Designing a Minibinder Against a DUF4265 Domain-Containing Protein

Our target is a DUF4265 domain-containing protein from Microbacteriaceae: MTEFREHPSLASVWDGTRLVPISAAIAAEESVWFAVPPDPDLPDAPVLWEALNASRTSADTFVVCGCPVLFPGVAFGDTVRVIASGEGALVVTEIVARGGYDSARLWFEDGGVSWLEPTEQLAAEGCIVDIYTERLVGISWPSSTDLPKTLKRMEAEELLVYATE

We start from this 70-residue minibinder: GRIPFSTLIKTMKRVILIYSRKARGEEIDVEEEKREVYEKLRKEFERMGEEDRERLERLIDELFEEYIER

None of these binders has been made or tested, so every structure and outcome is a prediction.

The first candidate changes the binder's arginine 2 to lysine, lysine 13 to leucine, serine 20 to isoleucine and leucine 59 to isoleucine. It scores below the starting design, which remains our baseline. Originally, Arg2 and Ser20 hydrogen-bond to the target backbone at Glu155 and Glu3, Lys13 rests on target Val36 and Leu48, and Leu59 meets target Trp107 and Arg135. The variant cannot be placed reliably, so we cannot tell which mutation matters.

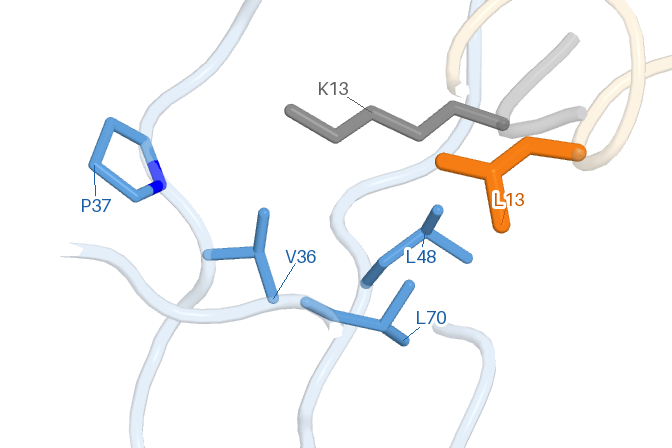
Lysine 13 to leucine, with the old side chain gray, the new one orange, and target Val36, Pro37, Leu48 and Leu70 blue. Here and below, any dashes link polar atoms that lie close in one sampled model; the text counts only contacts that most of the models share.

Next we change isoleucine 9 to leucine, lysine 13 to isoleucine, arginine 14 to leucine and arginine 24 to asparagine. Predicted binding is stronger, and all four enter the baseline. Leu9, Ile13 and Leu14 lie against target Leu136, Leu48 and Leu42, respectively, while the old arginines' salt bridges to target Asp39 and Glu3 disappear. Elsewhere, binder Lys43 gains a bridge to target Asp41. Hydrophobic side chains plausibly suit those target leucines better, though no single mutation can take the credit.

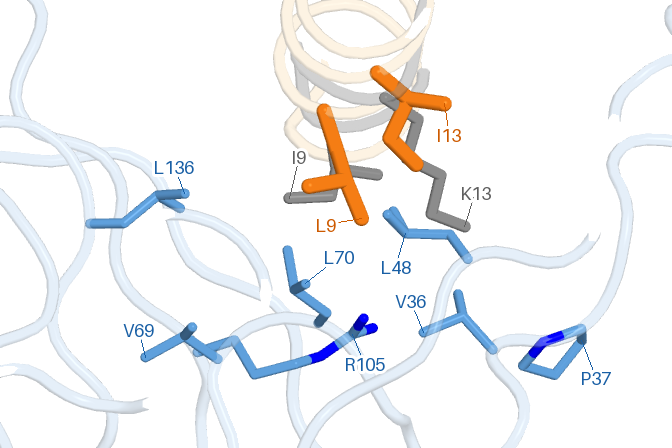
Isoleucine 9 to leucine and lysine 13 to isoleucine, with target Val36, Leu48, Leu70 and Leu136.

Now take leucine 8 to methionine with leucine 14 to proline. This candidate comes out far behind in the prediction and is dropped. The baseline sets Leu8 against target Trp107 and Val161 and Leu14 against target Leu42, but the variant has no dependable placement. Proline is the likelier cause, since it lacks the backbone hydrogen-bond donor needed within the first helix.

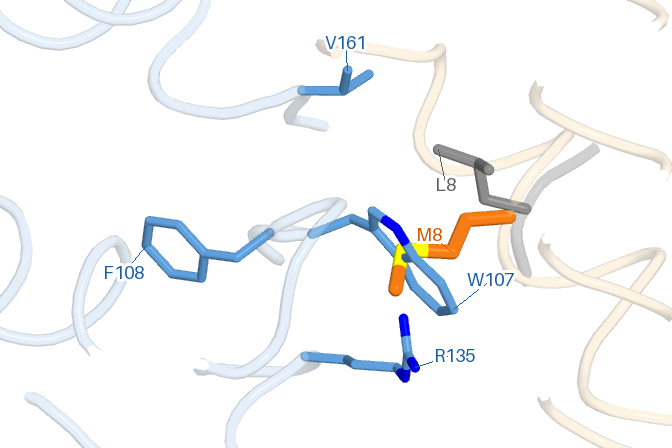
Leucine 8 to methionine, overlaid on the earlier pose beside target Trp107 and Val161.

What about returning asparagine 24 to arginine? It is predicted to be harmless but no help, so Asn24 stays. Asparagine only grazes target Met1, and arginine finds no lasting partner. This suggests that our earlier gain comes from the other three mutations.

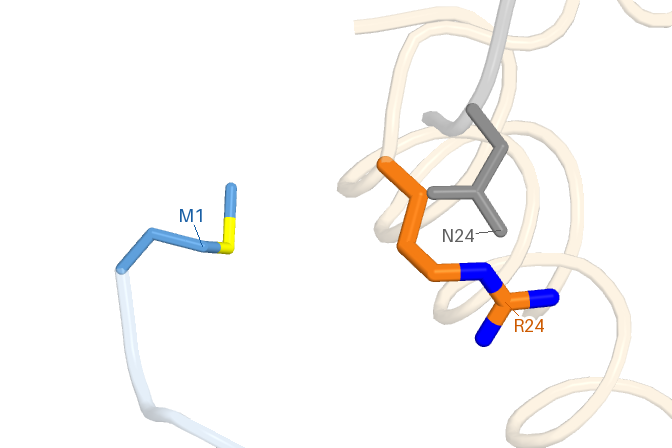
Asparagine 24 to arginine, with target Met1.

When we change leucine 17 to glutamate, predicted affinity decreases, and we keep the leucine. Leu17 sits against target Pro46, which glutamate hardly reaches, and binder Leu14 also loses target Leu42. A charged group is probably a poor match for this nonpolar patch.

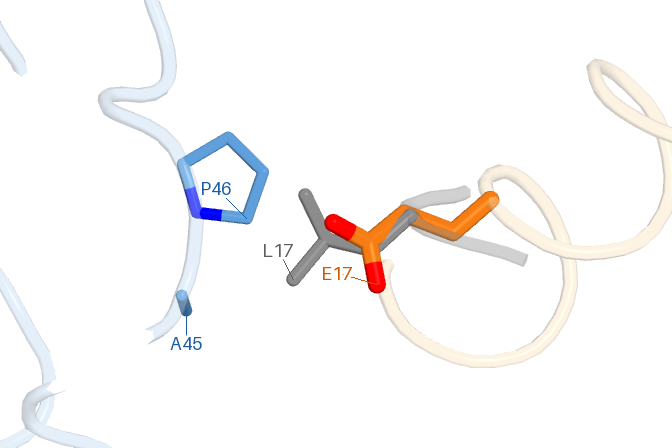
Leucine 17 to glutamate, with target Ala45 and Pro46.

Farther along the same helix, we change tyrosine 19 to glutamine. The candidate scores above the baseline and replaces it. Tyr19 leans on target Phe4, whereas Gln19 only brushes target Arg5. The benefit may come from its neighbours: Ile16 moves from target Phe4 to Arg5, Leu17 reaches target Glu3, and Ser20 gains a hydrogen bond to that glutamate.

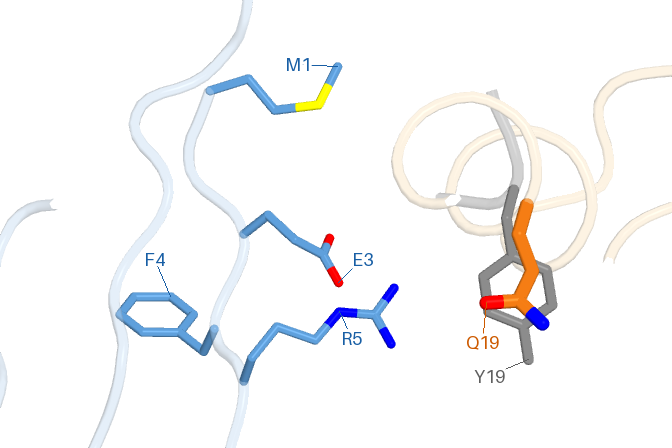
Tyrosine 19 to glutamine, with target Glu3, Phe4 and Arg5.

In the third helix, we try glutamate 62 to glutamine and tyrosine 67 to asparagine. Predicted binding is essentially unchanged, and neither is kept. Position 62 trades its salt bridge with target Arg135 for a hydrogen bond, and position 67 gives up a faint contact with target Thr133. This region appears fairly tolerant.

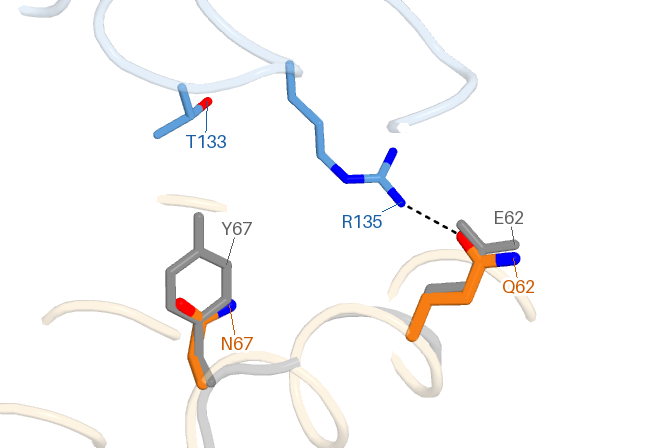
Glutamate 62 to glutamine and tyrosine 67 to asparagine, with target Thr133 and Arg135.

Consider leucine 9 to tyrosine with lysine 43 to leucine. Predicted binding is much weaker, so the baseline holds. Leu9 lightly touches target Val69, Leu70, Arg105 and Leu136, while tyrosine presses on Leu70 and hydrogen-bonds to its backbone. However, Leu43 cannot keep the salt bridge to target Asp41, and binder Lys10 loses its bridge to target Asp39. Those losses may outweigh the new bond, or tyrosine may be too bulky.

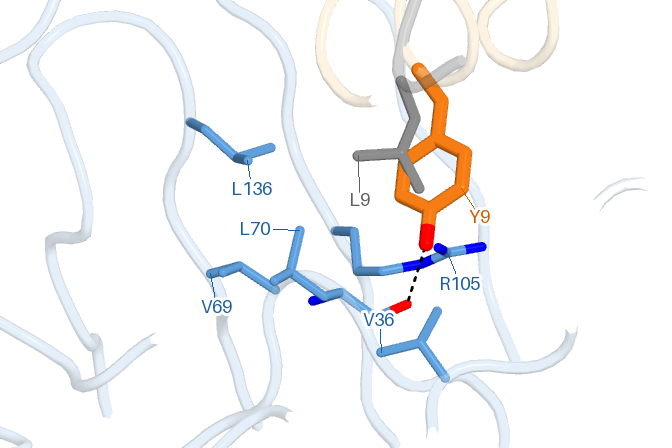
Leucine 9 to tyrosine, with target Val69, Leu70, Arg105 and Leu136.

Next comes phenylalanine 5 to valine. It is predicted to be very harmful, and we discard it. The ring nestles among target strand residues Arg105, Leu106, Trp107, Leu136, Val161, Tyr162 and Ala163. Valine retains only Ala163, the binder shifts, and its Leu8 and Met12 leave target Trp107. Valine is hydrophobic, but apparently too small to fill this site.

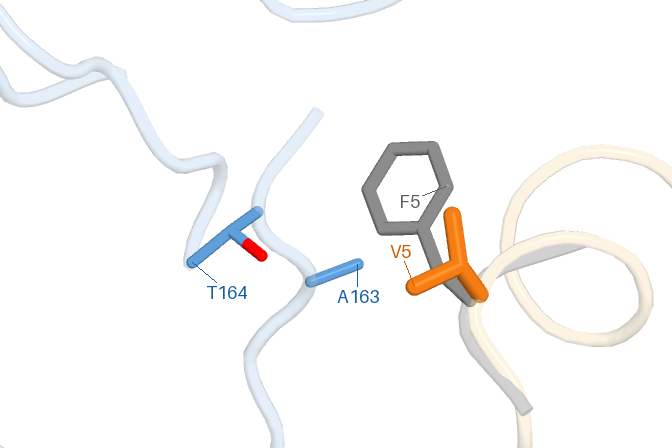
Phenylalanine 5 to valine beside target Ala163 and Thr164, with the old binder overlaid on the new pose.

Another candidate pairs isoleucine 3 to serine with phenylalanine 5 to glutamine. It scores far below the baseline and is set aside. Position 3 loses a marginal contact with target Val161. Gln5 touches that valine and hydrogen-bonds to target Glu155, but the ring's broad packing is gone and the binder moves again. Given the valine result, losing the ring is probably the main cost.

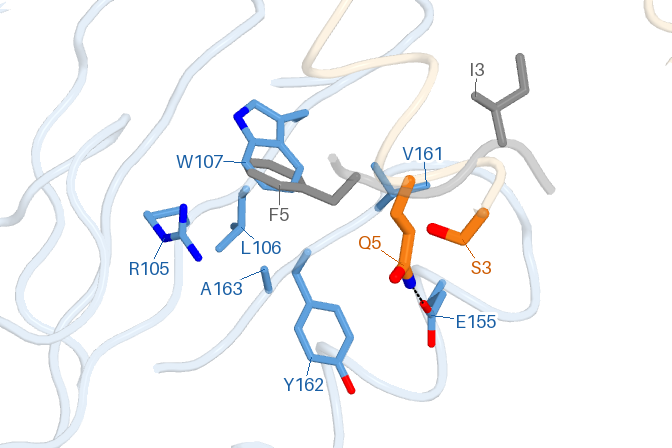
Phenylalanine 5 to glutamine and isoleucine 3 to serine, with target Trp107, Glu155 and Val161.

We now combine leucine 8 to methionine with lysine 10 to asparagine. The pair comes out behind in the prediction, and neither carries forward. Met8 keeps target Trp107 but loses Val161. Asn10 replaces the salt bridge to target Asp39 with a hydrogen bond, and binder Lys43 parts from target Asp41, so weaker charge pairing may contribute. Because Met8 permits a defined pose here, proline looks more responsible for the earlier loss of one.

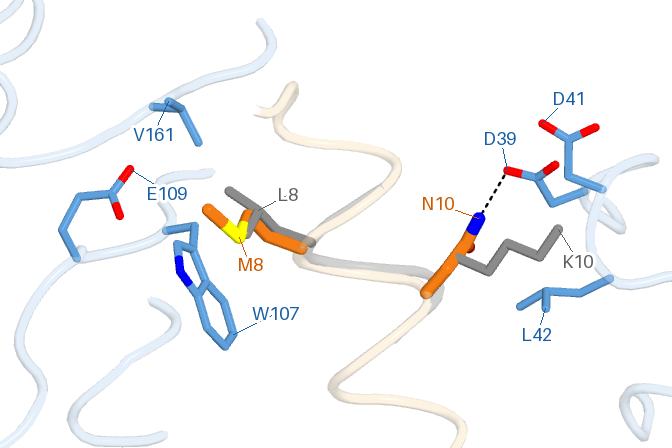
Lysine 10 to asparagine and leucine 8 to methionine, with target Asp39, Leu42, Trp107 and Val161.

Suppose we change lysine 10 to glutamate and lysine 43 to arginine. Predicted affinity decreases sharply, and both lysines stay. Arg43 preserves the bridge to target Asp41, but Glu10 puts a negative charge beside target Asp39 and Asp41, where lysine offers a positive one. Repulsion from this acidic loop is the likely explanation.

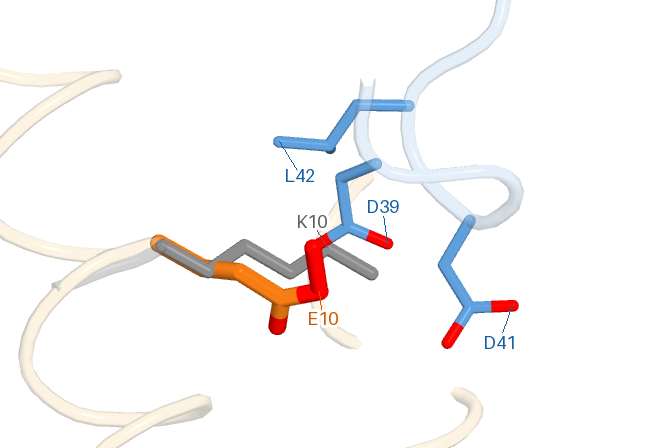
Lysine 10 to glutamate, with target Asp39, Asp41 and Leu42.

Then we try leucine 8 to alanine with serine 20 to tyrosine. This candidate comes out far ahead in the prediction and becomes the baseline. Ala8 releases target Val161 but still touches Trp107. Tyr20 exchanges serine's hydrogen bonds to target Glu3 and Arg5 for packing against Glu3 and Phe4. The binder's opening loop also engages, with the Gly1 backbone hydrogen-bonding to target Glu158 and Arg2 bridging to target Asp110. Tyrosine may bury more surface while alanine lets the loop settle, but their contributions cannot be separated.

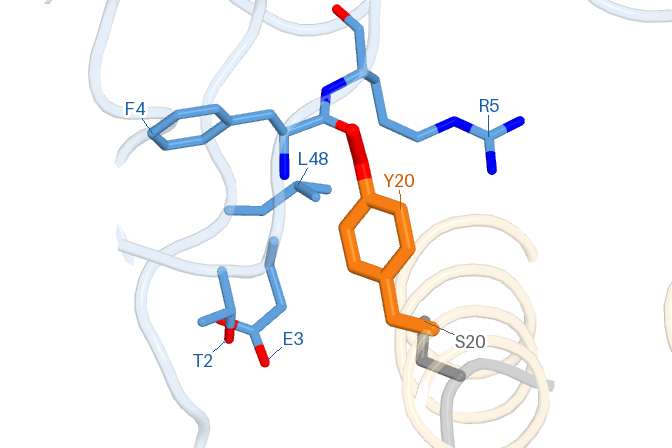
Serine 20 to tyrosine, with target Glu3, Phe4 and Arg5.

From there, we change arginine 2 to lysine, isoleucine 13 to methionine, arginine 55 to histidine and glutamate 66 to tryptophan. Predicted binding is far weaker, and we keep none. Met13 adds target Val36 to its Leu48 contact, but Lys2 lacks the salt bridge to target Asp110, His55 reduces the bridge with target Glu109 to a hydrogen bond, and Trp66 abandons target Arg135. The lost charge pairs plausibly outweigh the extra packing.

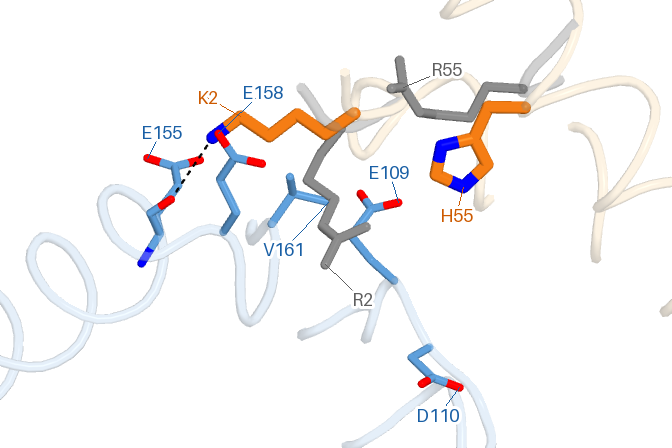
Arginine 2 to lysine and arginine 55 to histidine, with target Glu109, Asp110, Glu155 and Glu158.

Now consider asparagine 24 to aspartate. It scores far below the baseline, so asparagine stays. Asn24 merely skims target Thr2 and aspartate has no stable partner, so local contacts do not explain the drop. Distant binder Arg2 loses its hold on target Glu109, Asp110 and the Glu158 backbone. Added negative charge may be unwelcome against this acidic target, but that is conjecture.

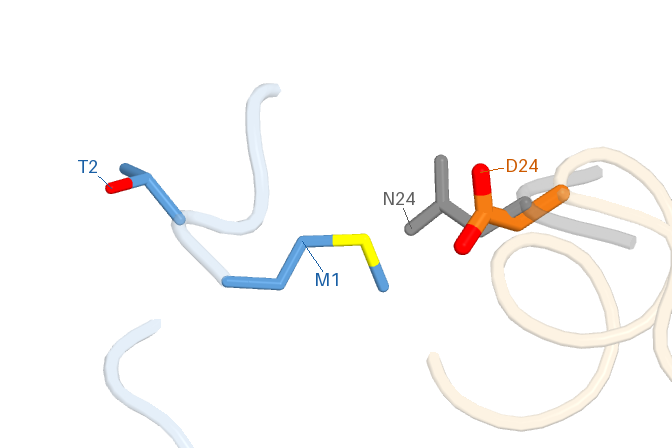
Asparagine 24 to aspartate, with target Met1 and Thr2.

We also change phenylalanine 5 to aspartate. The mutation is predicted to be severely harmful and is not kept. Of the ring's target partners, only Val161 remains, and the binder's opening loop loses bonds to target Asp110 and Glu158. As with valine and glutamine, the site seems to need a large nonpolar side chain.

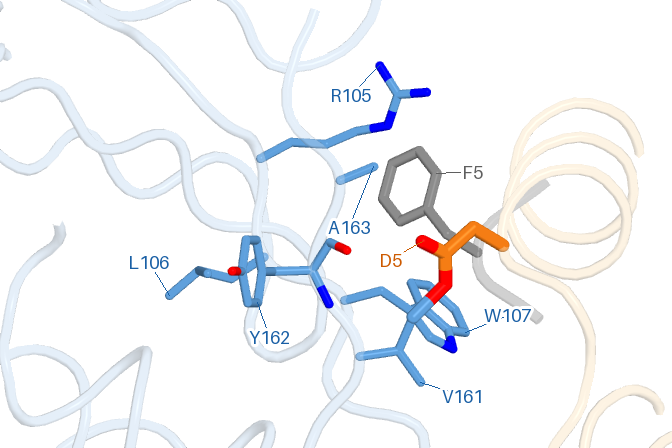
Phenylalanine 5 to aspartate, with target Arg105, Trp107, Val161 and Ala163.

The best design overall therefore carries Ala8, Leu9, Ile13, Leu14, Gln19, Tyr20 and Asn24. It has a confidently modelled interface and far stronger predicted binding than the start.

Here is its sequence: GRIPFSTALKTMILVILIQYRKANGEEIDVEEEKREVYEKLRKEFERMGEEDRERLERLIDELFEEYIER

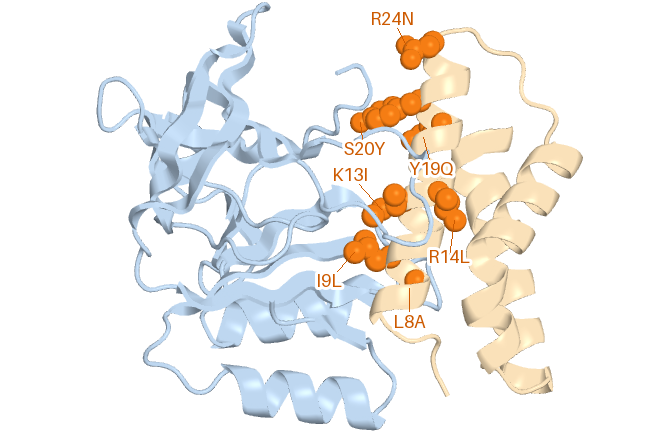
The whole final complex, with the target pale blue, the binder pale orange and side chains that differ from the start as orange spheres.

So what does this target want? The predictions favor a first helix anchored by Phe5 on the target strands around Trp107 and Val161. They favor hydrophobic side chains at binder positions 9, 13, 14 and 17, facing target Leu136, Leu48, Leu42 and Pro46, along with glutamine at 19 and the combination of small Ala8 and aromatic Tyr20.

Around that core, they favor complementary charges: binder Lys10 and Lys43 at target Asp39 and Asp41, and binder Arg2 and Arg55 at target Asp110 and Glu109, although this evidence comes from combined mutations. They argue against a smaller or polar residue at binder position 5, proline within the first helix, and negative charge at positions 10, 17 or 24.